# Antibody Fv designs against an ASCH domain-containing protein from Oscillatoriales

Target sequence: MESTQAIQDVKEITFPATVVSIINRYKLAINRGTIHGLKEGQRVLVYRMSEEELRDPNSGESLGYLEIVKGKGRIIHVQEKISTIESDQKQFRRMATKRTGLYGSGEEVMETLDELIPFEDPEVGDMVKPI

Starting Fv, numbered sequentially along each chain: VH: DVQLQESGPSLVKPSQTLSLTCSVTGDSISSHLSSWIRKFPGNRLEYMGYVSYTGITNYNPSLKSRISITRDTSKNQYYLDLNSVTTEDTATYYCANQNYGYWGQGTLVTVSA VL: DIVLTQSPATLSVTPGNSVSLSCRASQSVDDVLHWYQQKSHESPRLLIKYDDELESGIPSRFSGSGSGTDFTLSINSVETEDFGMYFCQQTRSRPYTFGGGTKLEIK

All structures and effects described here were predicted by computation, and none was measured.

## Round 1: heavy H32R

Heavy H32R was evaluated for its effect on binding, and the prediction was neutral. In CDR-H1, heavy His32 had only grazed the target's Arg48 and Glu123. The arginine placed a positive charge near Arg48 and found no compensating partner. The starting design remained the baseline.

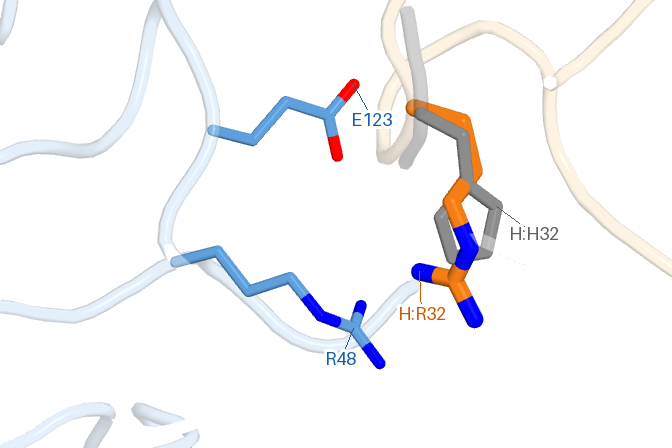
Heavy H32R beside Arg48 and Glu123, with the old side chain in gray, the new one in orange and target residues in blue. Each close-up shows one of several predicted models, with close polar atoms joined by dashes; some don't hold up in repeat predictions, and the text doesn't count them.

## Round 2: heavy S28R + light R92I + light Y96M

When introduced together, these substitutions were predicted to impair binding severely. Heavy Ser28 had hydrogen-bonded to target Glu51, light Arg92 had packed against Ile23 and bonded to its backbone, and light Tyr96 had brushed Val124. The variant could not be placed reliably on the target. Isoleucine cannot donate a side-chain hydrogen bond, which may have mattered, but no substitution was tested alone.

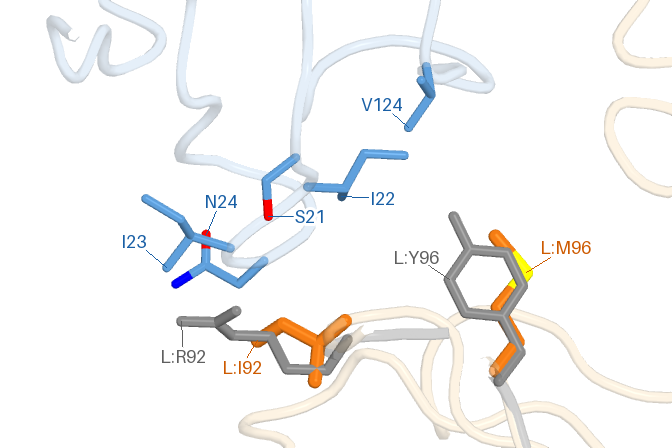
Light R92I and Y96M near target Ile23 and Val124, with the variant superimposed on the earlier pose.

## Round 3: heavy H32R + heavy Y53S + light T91G

This combination rendered the binder far more potent in the prediction and became the baseline. In CDR-H2, heavy Tyr53 had lain against target Arg48, Gly125 and Asp126, whereas the small serine kept only a hydrogen bond to the Gly125 backbone. Heavy Arg32 now packed against Arg48. Light position 91 still barely reached Ile22, but light Val32 gained packing there.

Removing bulk may have let the loops settle differently. Since H32R alone had been neutral, the gain probably required at least one of the other substitutions.

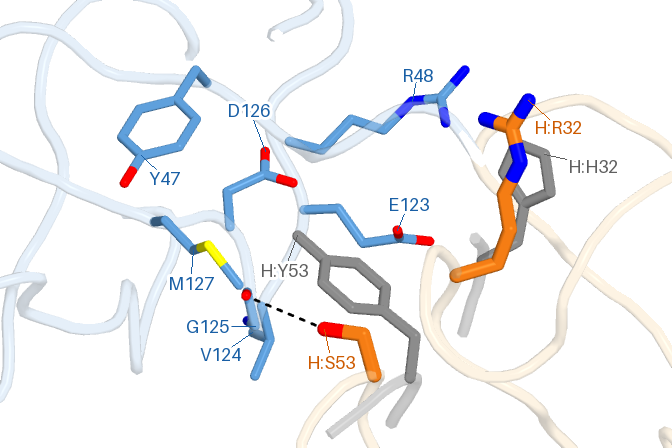
Heavy Y53S and H32R with target Arg48, Glu123, Gly125 and Asp126.

## Round 4: heavy S52K + light D30V + light K49R

For this variant, predicted affinity declined sharply, and no dependable pose emerged. Light Asp30 had hydrogen-bonded to target Asn24, which a valine side chain cannot do. Light Lys49, in the framework, had formed a salt bridge with Asp121, while heavy Ser52 had sat at the edge of Val124 and Gly125. Lost polar pairing or added bulk could each have contributed.

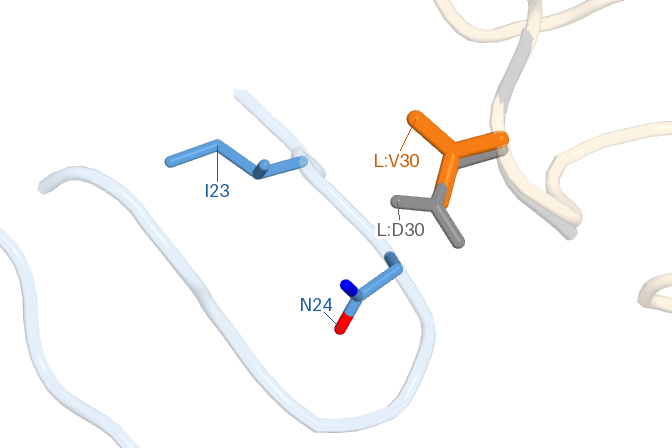
Light D30V near target Ile23 and Asn24, with the variant overlaid on the earlier pose.

## Round 5: light D52E + light E53R + light Y96N

In terms of predicted binding, this set was a large step backward from the baseline, again without a trustworthy pose. Light Asp52 and Glu53 in CDR-L2 had both formed salt bridges with target Arg25, while light Tyr96 had been marginal. Reversing a charge beside Arg25 was a plausible cause, although the other substitutions could not be excluded.

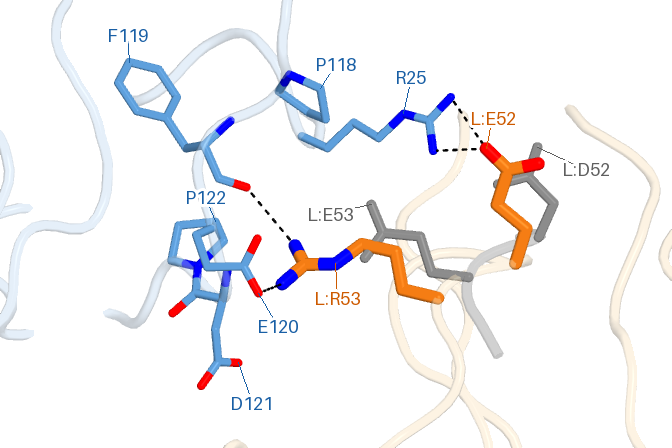
Light E53R and D52E around target Arg25 and Asp121.

## Round 6: light D52T

Light D52T was evaluated alone, and the computed effect was unfavorable. Threonine still hydrogen-bonded to target Arg25, but the salt bridge was gone, as was the bond from the light Tyr50 backbone to Arg25. A neutral hydroxyl apparently could not stand in for the carboxylate.

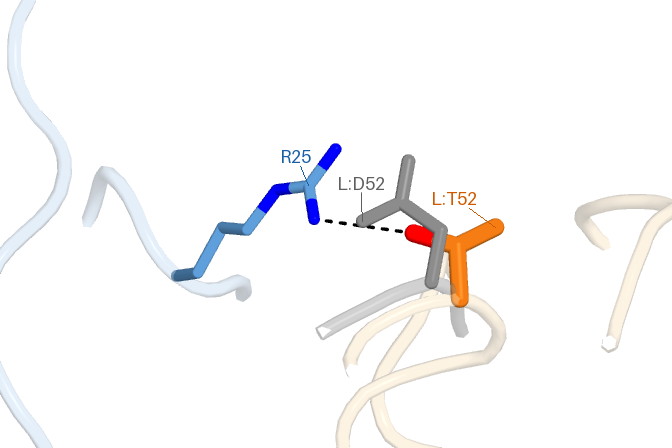
Light D52T beside target Arg25.

## Round 7: heavy Q98R

When introduced into the baseline, heavy Q98R improved predicted binding and was carried forward. Heavy Gln98 in CDR-H3 had made no lasting contact with the target. The arginine only brought a like charge near Arg48, so the contacts did not explain the gain.

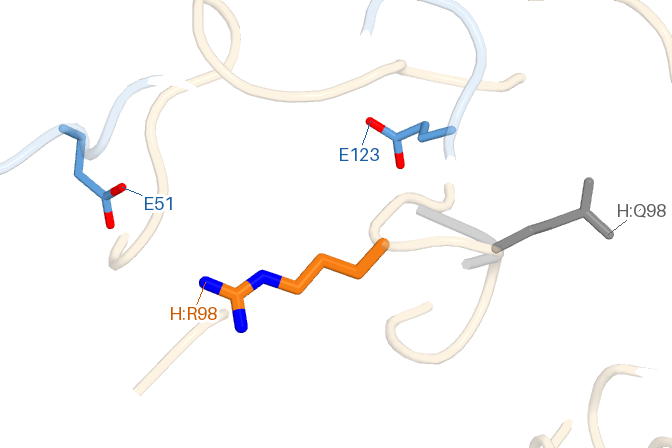
Heavy Q98R with target Glu51 and Glu123, the old binder superimposed on the new pose.

## Round 8: light D51A + light R94I + light Y96F

These substitutions rendered the modelled binder less potent. Light Arg94 in CDR-L3 had hydrogen-bonded to the backbone of target Val20, and light Asp51 and Tyr96 had skimmed Arg25 and Val124, respectively. None of the replacements kept a steady contact, and heavy Asn99 lost a bond to the Asp121 backbone. Trading polar groups for nonpolar ones seemed to give up hydrogen bonding without gaining packing.

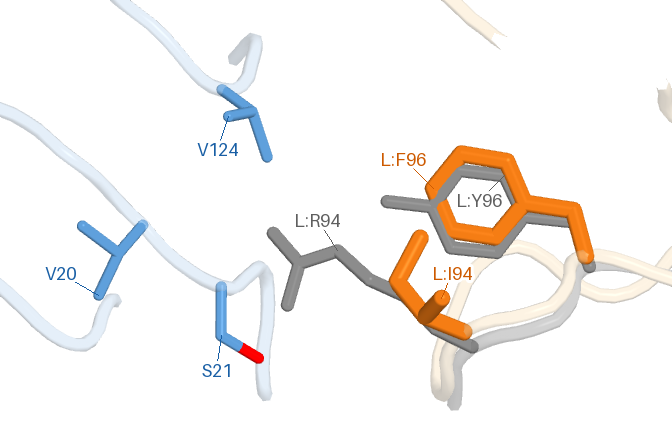
Light R94I and Y96F near target Val20, Ser21 and Val124.

## Round 9: heavy Y100L + heavy G101K + light E53D

For this variant, predicted affinity improved, and it became the baseline. Heavy positions 100 and 101 made no stable target contact before or after. The shorter light Asp53 gave up the salt bridge and packing that glutamate had made with target Arg25, but also no longer sat close to the like-charged Asp121.

Hydrogen bonds to the target backbone were lost from heavy Ser53, heavy Asn99 and light Tyr50. Reduced repulsion or a change in CDR-H3 shape may have helped, but the contacts offered no clear explanation.

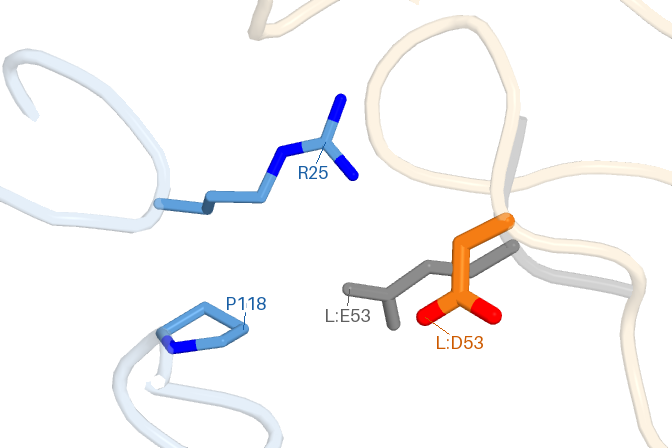
Light E53D near target Arg25 and Pro118.

## Round 10: light D30R

In terms of computed binding, light D30R fell far below the baseline. The arginine packed against target Ile23, abandoning the aspartate's hydrogen bond and packing with Asn24. Neighboring light Asp31 lost its packing and backbone bond with Arg25, and heavy Leu33 lost its packing on Glu123. A new salt bridge between heavy Arg32 and Glu123 did not compensate.

Together with round 4, this suggested that a short, acidic hydrogen-bond acceptor suited this part of CDR-L1.

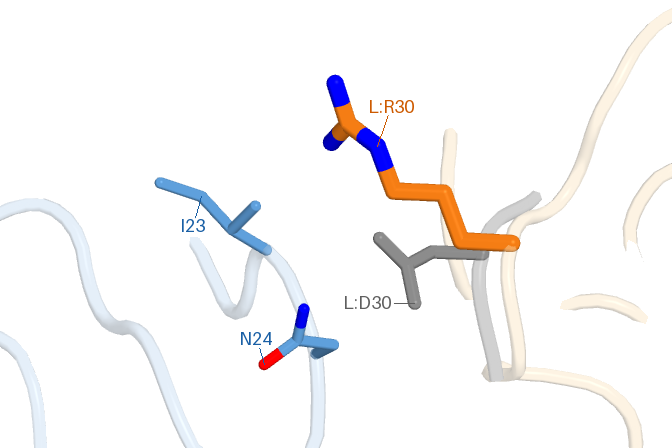
Light D30R beside target Ile23 and Asn24.

## Round 11: heavy L33K

Heavy L33K was evaluated, and the prediction was unfavorable. The backbone hydrogen bond to target Glu123 survived, but the leucine's packing against Glu123 and Val124 disappeared, and heavy Arg32 stopped packing on Arg48. Lysine formed no salt bridge despite the nearby acid, so the position appeared to favor nonpolar fit over charge.

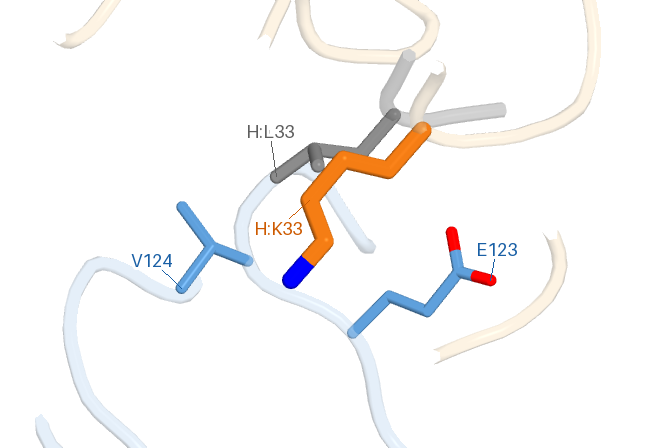
Heavy L33K next to target Glu123 and Val124.

## Round 12: heavy R32H + light D31T + light G91I

When introduced together, these substitutions impaired predicted binding. Heavy His32 packed on target Arg48 and Glu123 and hydrogen-bonded to the latter, while light Ile91, like the glycine, hardly met Ile22. Light Thr31 merely grazed Asn24, losing the aspartate's packing, salt bridge and backbone bond with Arg25. That loss may have outweighed the new contacts, though it was not isolated.

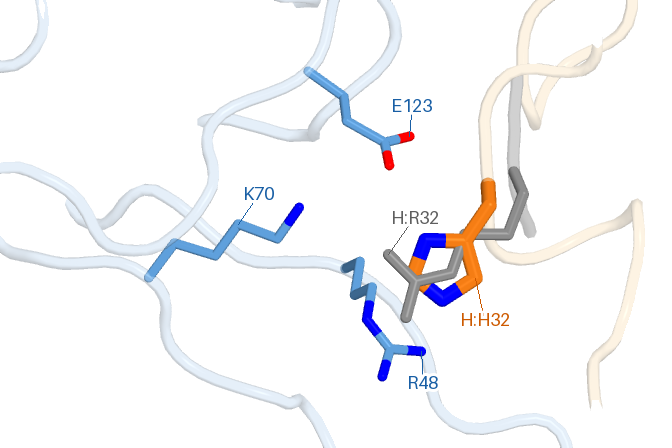
Heavy R32H among target Arg48, Lys70 and Glu123.

## Round 13: heavy S53Y + light D51A + light D53E

This combination rendered the binder less potent in the prediction. Heavy Tyr53 bonded to the target backbone from Gly125 to Met127 and regained packing, and light Glu53 restored its salt bridge with Arg25. Light Ala51 lost only a glancing contact with Arg25.

The richer contacts did not account for the decline. Both reversions undid parts of earlier gains, but D51A had also appeared in the unfavorable round 8, leaving the cause unresolved.

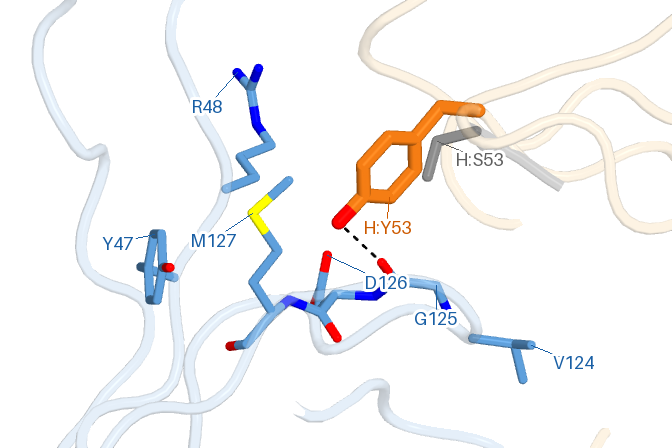
Heavy S53Y with target Arg48, Gly125, Asp126 and Met127.

## Round 14: heavy S53T + heavy N99R + light D52M

For this variant, predicted affinity declined steeply. Heavy Thr53 stayed on the fringe of target Gly125. Heavy Arg99 retained the asparagine's bond to the Pro122 backbone and added a salt bridge with Asp121, but heavy Leu33 lost its hold on Glu123.

Light Met52 lost the salt bridge with Arg25, and the light Tyr50 backbone bond went with it, as in round 6. New salt bridges from heavy Arg32 to Glu123 and from light Asp53 to Arg25 evidently did not offset the losses.

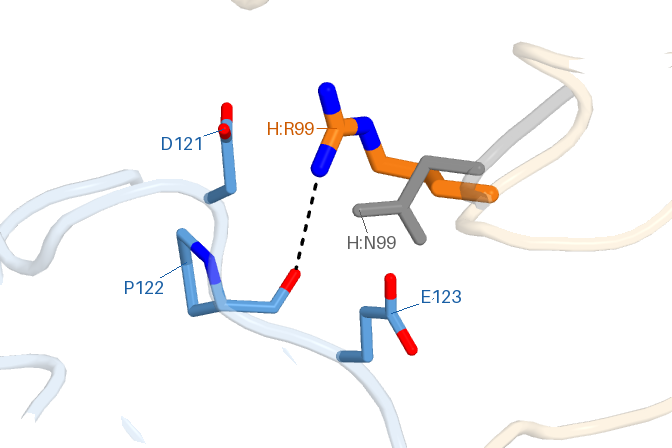
Heavy N99R near target Asp121, Pro122 and Glu123.

## Final design

The round 9 design was the best overall, with a confidently modelled interface and far better predicted binding than the start. It carried heavy H32R + Y53S + Q98R + Y100L + G101K and light T91G + E53D.

Final sequence: VH: DVQLQESGPSLVKPSQTLSLTCSVTGDSISSRLSSWIRKFPGNRLEYMGYVSSTGITNYNPSLKSRISITRDTSKNQYYLDLNSVTTEDTATYYCANRNLKYWGQGTLVTVSA VL: DIVLTQSPATLSVTPGNSVSLSCRASQSVDDVLHWYQQKSHESPRLLIKYDDDLESGIPSRFSGSGSGTDFTLSINSVETEDFGMYFCQQGRSRPYTFGGGTKLEIK

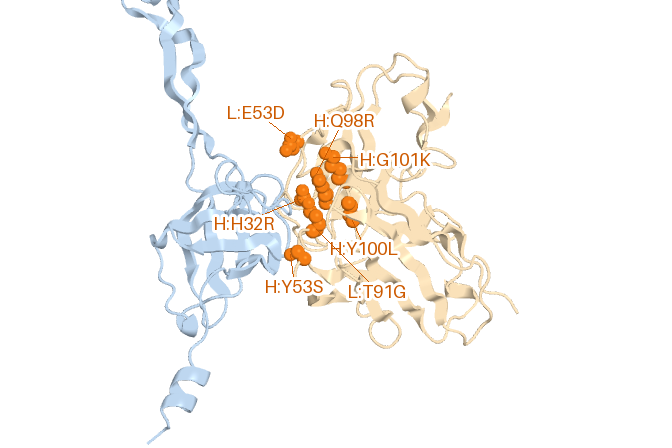
The final complex, with the target in pale blue, the binder in pale orange and side chains that differ from the start as orange spheres.

## What the predictions favored against this target

The predictions favored short acidic side chains facing target Asn24 and Arg25. Single substitutions supported aspartate at light 30 and 52, while the evidence for light Asp31 came from a combination. Around them, light Tyr50 and Val32 packed on Ile22, light Arg92 and Arg94 bonded to the backbone of Ile23 and Val20, and light Lys49 paired with Asp121.

On the heavy chain, nonpolar Leu33 suited target Glu123 and Val124, and Asn99 bonded to the Pro122 backbone. Arginine at heavy 98 helped for reasons that remained unclear. Serine at heavy 53, glycine at light 91 and aspartate at light 53 were favored only as parts of combinations.

The models argued against a positive charge at light 30, a neutral residue at light 52 and lysine at heavy 33. They also cautioned against nonpolar replacements for the CDR-L3 arginines. Extra salt bridges or hydrogen bonds were no assurance of better predicted binding, particularly when the hold on Asn24 and Arg25 was weakened.